Point mutations in a minibinder against an Actinomycetes cyclophilin-like protein

The target is a cyclophilin-like domain-containing protein from Actinomycetes.

Target sequence, possibly a single domain of the protein: MDDTVIGTIIRFTAASGPTIDVTLDEDNPAVRDLLTMLPLTLTFEDFNGVEKIAYPPREIQTAGAPPSSAGPGDLAIYVPWGDIAFFYEGTRGAPSADIVHLGVFAATLDQLEALEDGEVTVAVVE

Starting binder sequence: NKQPIEAVIPRAYYVKANFIEKNPELSGKELEEKLRPVLREMLEKYSKGNEEEIEKVIEEVLQ

A model of the two together, with the target as the first chain:
């Protein structure tokens, strides 16, 4: 019954130890599908100095999620590629159907860079 | 991970927008000359497009 999404924290733990906590601040179909997949292991790479991206083991369902925009501090899906992205630099664009919001985070560059060093585990913080 | 070139085009425009923001002193031909290799590198890394397809997208994005 109590299926509260907003306020849930999911933790990304780098293989070297640093963590990034993402607060889910929107209840949408993609967030709910992501939660059904946890815990996960992901591998991240850098995209153009503005995003850290990873591909989940299957595509997250985005149908029915509202268009969004992403800028520094947002975790989102880029729909055409199906990746999960930590946006940490660059310009927030206008809302687009290509972007589905998942949550918000705060991290240092060191925490973001740690995501690239090995496997990252993702789990709900209970 | 390489994508069909059509799926990379929106990200190429995002790369252009970020480049312009980071380089406000650049305009016109100088901007184009400096942005072109950035777009080519990105498209080669992330797209399945061949050389002709990549060049066409670069020209489209630079317009």
């Amino acid at each position: 019954m109590d299926d509260t999404v907003i306020g849930t924290i999911i933790r990304f733990t780098a293989a070297s130890g640093p963590t990034i906590d993402v607060t889910l601040d929107e209840d949408n179909p993609a967030v709910r599908d992501l939660l059904t997949m946890l815990p996960l292991t992901l591998t991240f790479e850098d995209f153009n100095g503005v995003e850290k991206i990873a591909y989940p083991p299957r595509e997250i369902q985005t149908a029915g999620a509202p268009p969004s925009s992403a800028g520094p501090g947002d975790l989102a899906i880029y729909v055409p590629w199906g990746d999960i992205a930590f946006f940490y630099e660059g310009t927030r664009g206008a809302p687009s159907a290509d972007i589905v919001h998942l949550g918000v985070f705060a991290a240092t560059l060191d925490q973001l860079e740690a995501l690239e060093d090995g496997e990252v585990t993702v789990a709900v913080v209970e | 991970n390489k994508q069909p070139i059509e799926a990379v085009i929106p990200r190429a425009y995002y790369v252009k927008a970020n480049f312009i923001e980071k380089n406000p002193e650049l305009s016109g031909k100088e901007l184009e000359e400096k942005l072109r290799p950035v777009l080519r590198e990105m498209l080669e890394k992330y797209s399945k497009g061949n050389e002709e397809e990549i060049e066409k997208v670069i020209e489209e994005v630079l317009q």

All structures and outcomes here are computed predictions, not measurements, and real binding may differ.

Trial 1. With p.Tyr46Leu, in helix 2, the binder is predicted to bind worse than the starting design, which remains the incumbent. Tyr46 lies against the target's Phe47 and Trp81 and hydrogen bonds to the backbone of its Asp46. Leucine is hydrophobic but has neither the ring nor the hydroxyl, so either loss could matter. The mutant cannot be placed reliably on the target, leaving its contacts unknown.

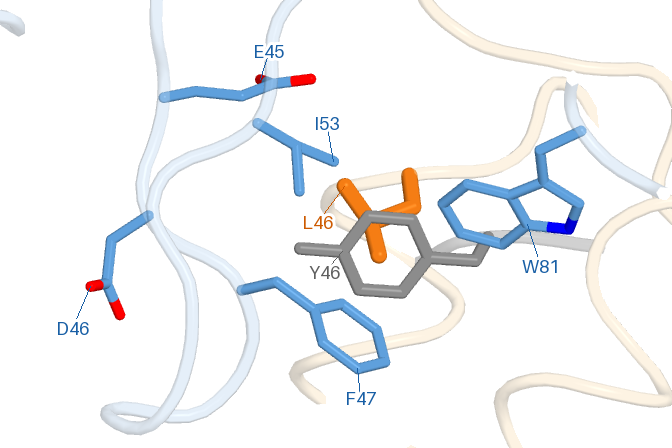
The p.Tyr46Leu site, with the old side chain in gray, the new one in orange, and target residues including Asp46, Phe47 and Trp81 in blue. The close-ups each come from a single predicted structure, whose polar contacts are dashed; a bond that most other predictions lack is treated as absent in the text.

Trial 2. At the binder's N-terminus, p.Asn1Trp is predicted to bind worse and is dropped. Asn1 sits in a loop and rests on target Tyr55. Tryptophan can stack with tyrosine in principle, but no dependable binding mode emerges here. The indole may simply be too bulky for this spot.

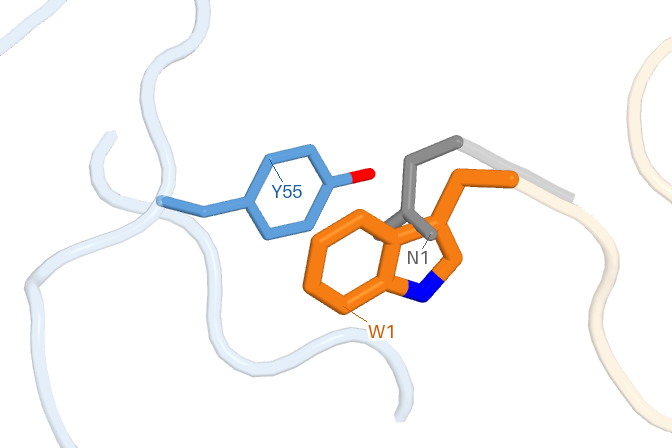
The p.Asn1Trp mutation beside target Tyr55.

Trial 3. The helix 1 mutation p.Val8Ala gives a design predicted to bind far better, and it becomes the incumbent. Valine presses against target Trp81, whereas alanine only grazes that ring and Tyr78. Further along the helix, binder Tyr14 leaves target Val50 for Thr91, binder Tyr14 and Glu21 gain hydrogen bonds to the Thr91 backbone, and binder Asn18 loses its bond to the Thr91 side chain. Removing a branched side chain plausibly lets the whole helix settle more comfortably.

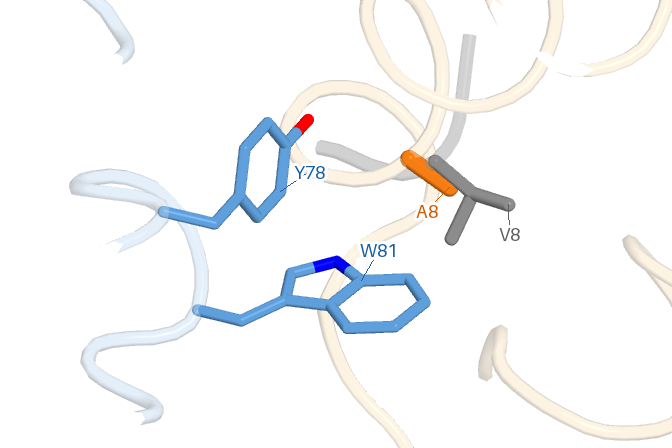
The p.Val8Ala mutation with target Tyr78 and Trp81.

Trial 4. Carrying p.Tyr14Gln in helix 1, the binder is predicted to bind worse than the incumbent, so tyrosine stays. Its ring contacts target Phe87 and Thr91, and it hydrogen bonds to the Thr91 backbone. Glutamine makes only glancing contact with target Glu51 and Phe87. A flexible amide seems a poor substitute for a broad ring that holds its polar group in a fixed position.

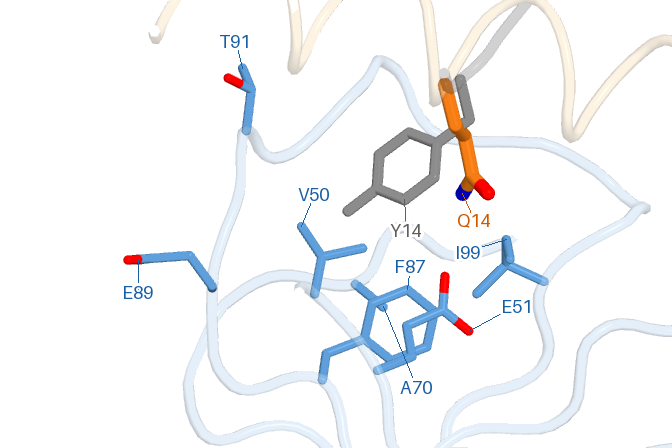
The p.Tyr14Gln mutation among target residues including Val50, Glu51, Phe87 and Thr91.

Trial 5. One helical turn further on, p.Asn18Met is predicted to bind far worse and is not kept. Asn18 hydrogen bonds to the backbone of target Thr91, a job for which the longer, nonpolar methionine is poorly equipped. Loss of that bond is a reasonable explanation, although the mutant complex is too uncertain to confirm it.

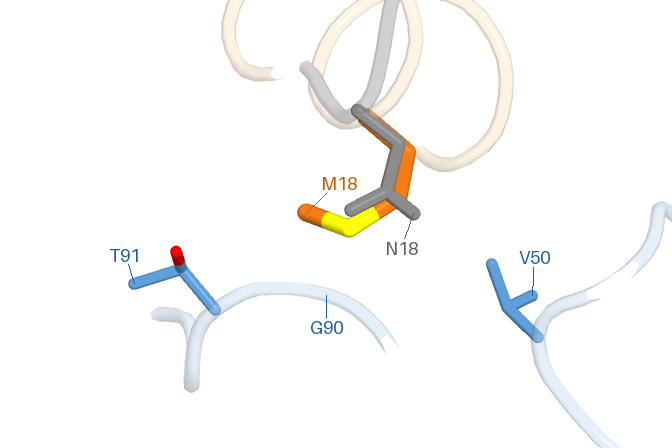
The p.Asn18Met mutation with target Val50, Gly90 and Thr91.

Trial 6. The p.Ala8Ser variant, in helix 1, is predicted to bind better and takes over as the incumbent. Where alanine hardly reaches target Tyr78 and Trp81, serine sits against Trp81 and hydrogen bonds to it. The hydroxyl appears to add a useful polar contact without bringing back the bulk of valine. The gain comes even though binder Glu21 loses its bond to the backbone of target Thr91.

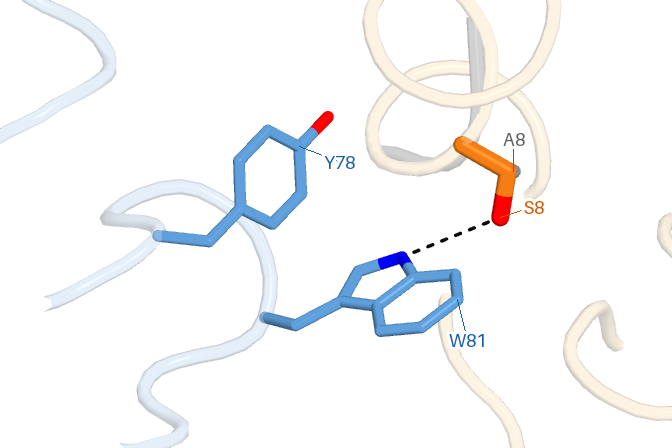
The p.Ala8Ser mutation beside target Tyr78 and Trp81.

Trial 7. Predicted binding is about the same with p.Glu21Asp, late in helix 1, and the incumbent stands. Glutamate skims target Gly90 and Thr91, while the shorter aspartate rests on Thr91. Binder Tyr46 also picks up a hydrogen bond to the backbone of target Asp46. The charge is conserved, and these added contacts bring no clear benefit.

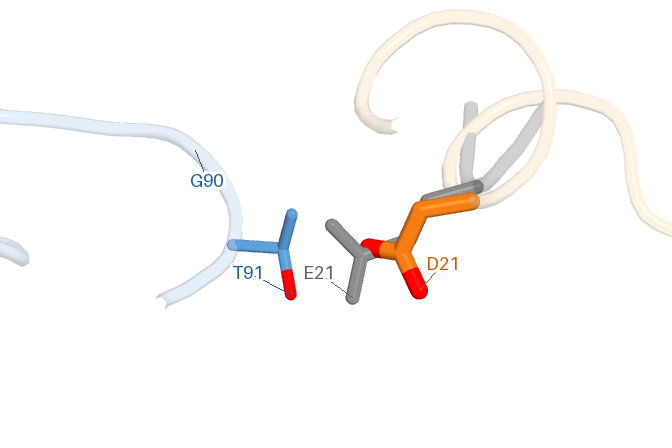
The p.Glu21Asp mutation with target Gly90 and Thr91.

Trial 8. Early in helix 1, p.Ala7Ile is predicted to bind far worse, so alanine is retained. Ala7 nestles against target Pro80 while its backbone hydrogen bonds to target Tyr78 and Trp81. Such bonds require the main chain to come close, which probably leaves little room for isoleucine. That is an inference from the incumbent, since the mutant has no trustworthy placement.

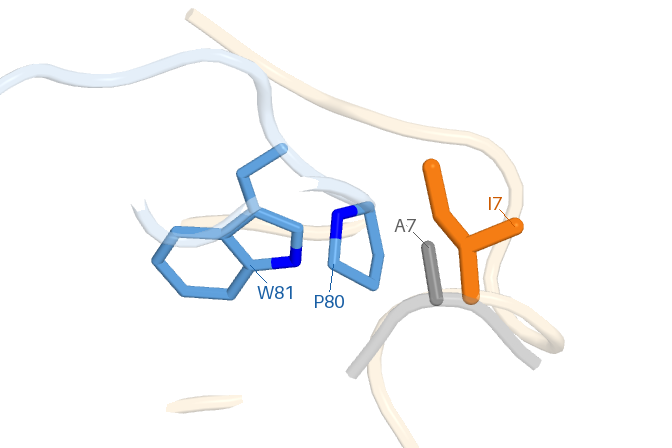
The p.Ala7Ile mutation next to target Pro80 and Trp81.

Trial 9. With p.Gln3His in the N-terminal loop, the binder is predicted to bind better, making this the new incumbent. Glutamine leans on target Trp81 alone. Histidine keeps that contact and also lies against target Tyr55, to which it hydrogen bonds. A compact ring with polar nitrogens seems well suited to bridging these aromatic residues. Elsewhere, binder Val15 loses touch with target Asn48.

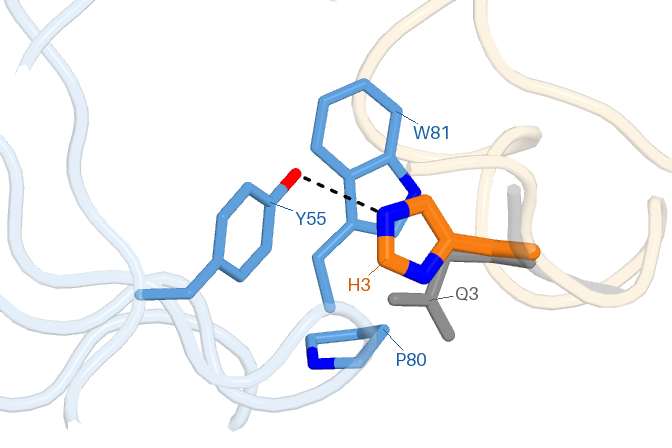
The p.Gln3His mutation with target Tyr55, Pro80 and Trp81.

Trial 10. In the middle of helix 1, p.Arg11Ile is predicted to bind far worse and is discarded. Arg11 lies against target Phe47, Tyr78 and Trp81, forms salt bridges with Glu51 and Asp83, and bonds through its backbone to Tyr78. Isoleucine retains only the contacts with the aromatics. Binder Pro10 also parts from target Asp98, and binder Tyr14 gives up target Phe87 and the Thr91 backbone bond in favor of Phe47 and Val50. The branched side chain may seat the helix differently, so the lost charge need not be the cause.

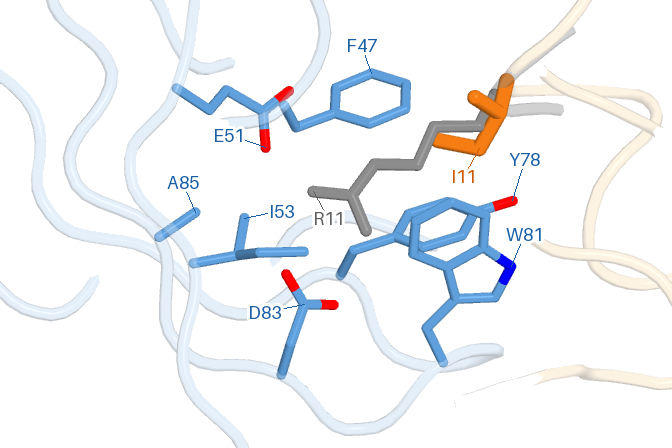
The p.Arg11Ile mutation among target residues including Phe47, Glu51, Tyr78, Trp81 and Asp83.

Trial 11. The helix 1 variant p.Ala7Val is predicted to bind far worse, leaving the incumbent in place. Valine still touches target Pro80 and keeps the backbone bond to Tyr78, but the bond to Trp81 is gone. Binder Pro10 loses target Asp98, while binder Val15 regains target Asn48. Together with the isoleucine result, this suggests that a beta-branched side chain here hinders the close approach of the backbone.

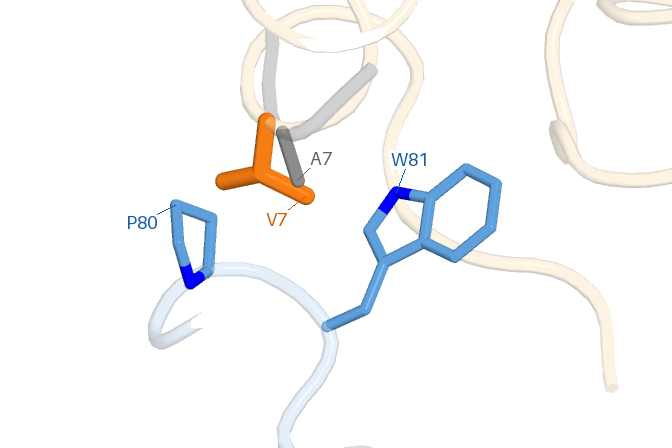
The p.Ala7Val mutation next to target Pro80 and Trp81.

Trial 12. Introducing p.Ser8Arg into helix 1 yields a binder predicted to bind far worse, and serine stays. Ser8 fits against target Trp81 and hydrogen bonds to it, while the arginine variant finds no convincing arrangement on the target. Size offers a consistent reading of this position: alanine and serine do well, and the larger valine and arginine probably crowd the indole.

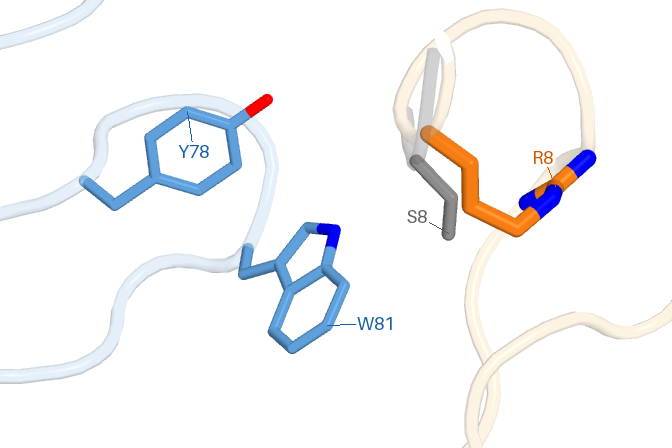
The p.Ser8Arg mutation with target Tyr78 and Trp81.

Trial 13. Also in helix 1, p.Val15Trp is predicted to bind far worse and is set aside. Valine makes a hydrophobic contact with target Phe47, whereas tryptophan lies against the polar Asn48 instead. Contacts between binder Tyr14 and target Thr91, and between binder Met42 and target Trp81, disappear too. The large ring apparently cannot occupy valine's space and disturbs how both helices meet the target.

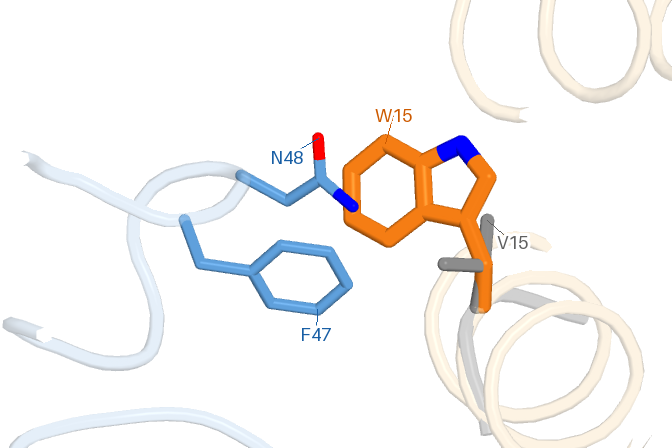
The p.Val15Trp mutation beside target Phe47 and Asn48.

Trial 14. The p.Arg11Gln variant, in helix 1, is predicted to bind about as well as the incumbent, which keeps its arginine. Glutamine preserves the contacts with target Phe47, Tyr78 and Trp81 but loses the salt bridges to Glu51 and Asp83 and the backbone bond to Tyr78. Binder Pro10 leaves target Asp98, binder Val15 reaches target Asn48, and binder Lys45 forms a possibly compensating salt bridge with target Glu45. A positive charge at position 11 therefore looks dispensable. Unlike isoleucine, glutamine is unbranched near the backbone and leaves the contacts of binder Tyr14 intact, which may explain the difference.

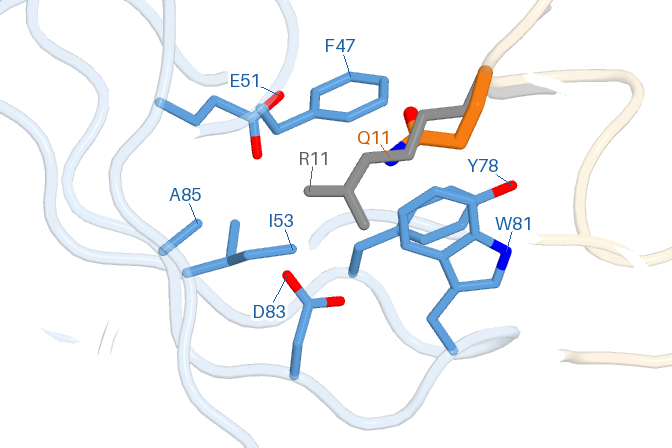
The p.Arg11Gln mutation among target residues including Phe47, Glu51, Tyr78, Trp81 and Asp83.

Trial 15. At the N-terminus, p.Asn1Gln leaves predicted binding essentially unchanged and is not carried forward. Both amides rest on target Tyr55, and no other contacts change. This loop position seems to accommodate an extra methylene more readily than the tryptophan tried earlier.

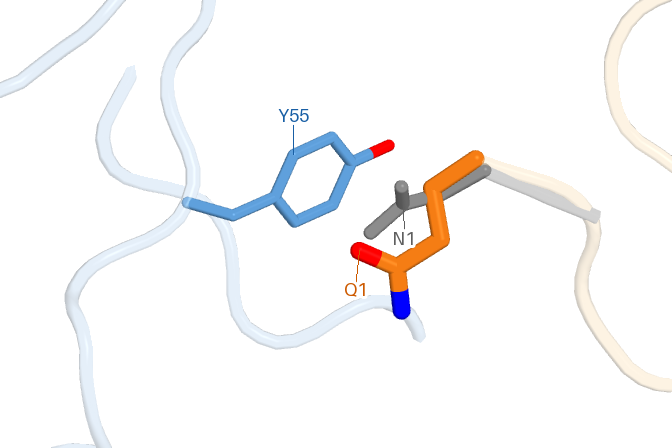
The p.Asn1Gln mutation beside target Tyr55.

Trial 16. Applied to the incumbent that now carries His3, p.Glu21Asp is predicted to bind about the same, so glutamate remains in helix 1. In this background Glu21 hydrogen bonds to target Thr91, while aspartate has no consistent contact with the target. The bond probably contributes little, as is common for polar contacts that compete with water at the edge of an interface.

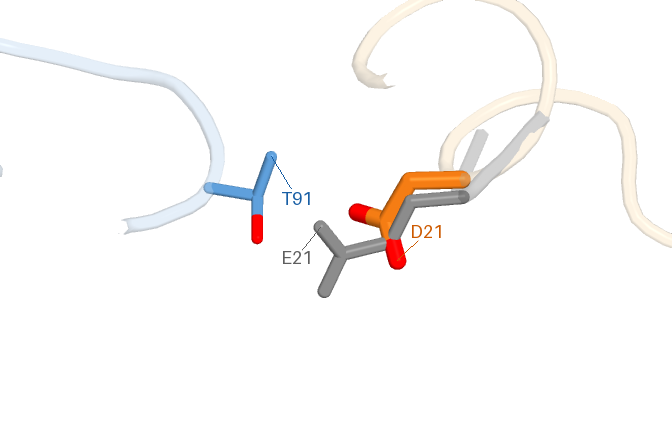
The p.Glu21Asp mutation with target Thr91.

Trial 17. The helix 1 mutation p.Ala17Glu makes no appreciable difference to predicted binding, and the incumbent holds. Alanine just brushes target Thr91, and glutamate makes similarly faint contact with Thr91 and Gly93. Binder Val15 also picks up target Asn48. Position 17 likely has enough access to solvent to take a longer, charged side chain without gain or penalty.

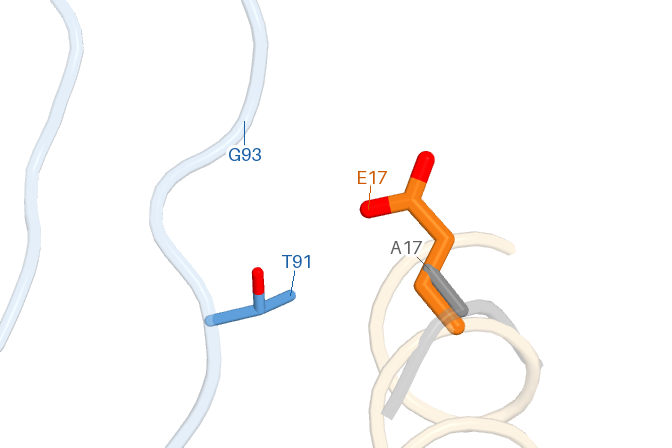
The p.Ala17Glu mutation near target Thr91 and Gly93.

Trial 18. With p.His3Tyr in the N-terminal loop, the binder is predicted to bind far worse, so histidine is kept. Like histidine, tyrosine contacts target Tyr55 and Trp81 and hydrogen bonds to Tyr55. The only loss is the packing of binder Ser8 against target Trp81. The larger ring may disturb the fit there, but the contacts do not account for so large a drop.

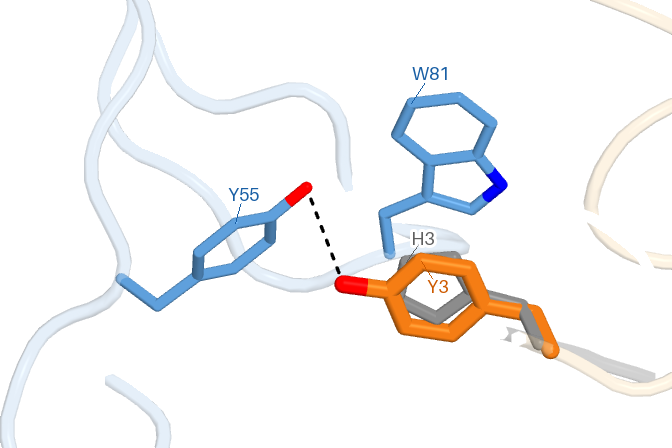
The p.His3Tyr mutation with target Tyr55 and Trp81.

The best design overall is the incumbent from trial 9. It differs from the start by p.Gln3His/p.Val8Ser and is predicted to bind far better, with a confidently modelled interface.

Final binder sequence: NKHPIEASIPRAYYVKANFIEKNPELSGKELEEKLRPVLREMLEKYSKGNEEEIEKVIEEVLQ

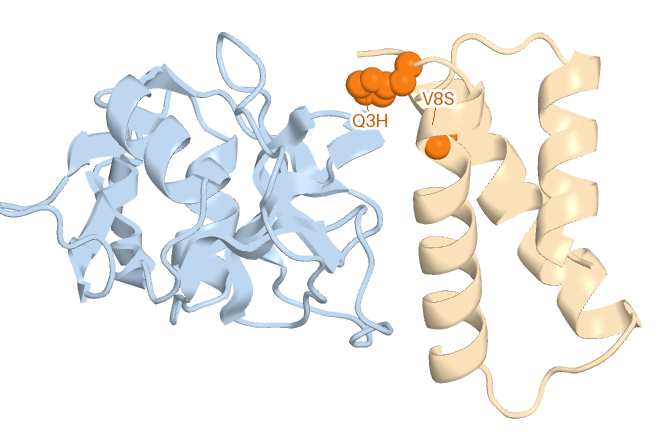
The whole final complex, with the target in pale blue, the binder in pale orange and the side chains changed by p.Gln3His/p.Val8Ser as orange spheres.

For this target, the predictions favor a binder that fits closely around the aromatic patch of Phe47, Tyr78 and Trp81. The start of binder helix 1 needs small side chains: alanine at position 7, where the backbone bonds to the target, and serine at position 8, with alanine the next best. Histidine is preferred at binder position 3, linking target Tyr55 and Trp81. Binder position 11 takes arginine or glutamine, which suggests that its shape counts for more than its charge.

Around this center, the predictions favor keeping binder Val15 and Tyr46 against target Phe47. Binder Met42 joins them, though no trial tests it. Binder Tyr14 and Asn18 hold the target's Thr91 backbone through hydrogen bonds, with Tyr14 also covering target Phe87. Binder positions 1, 17 and 21 tolerate the polar replacements tried, without benefit.

The changes to avoid in the binder, on these predictions, are beta-branched residues at positions 7, 8 and 11, oversized side chains at 1, 3, 8 and 15, loss of the tyrosines at 14 and 46, and a nonpolar replacement such as methionine at 18.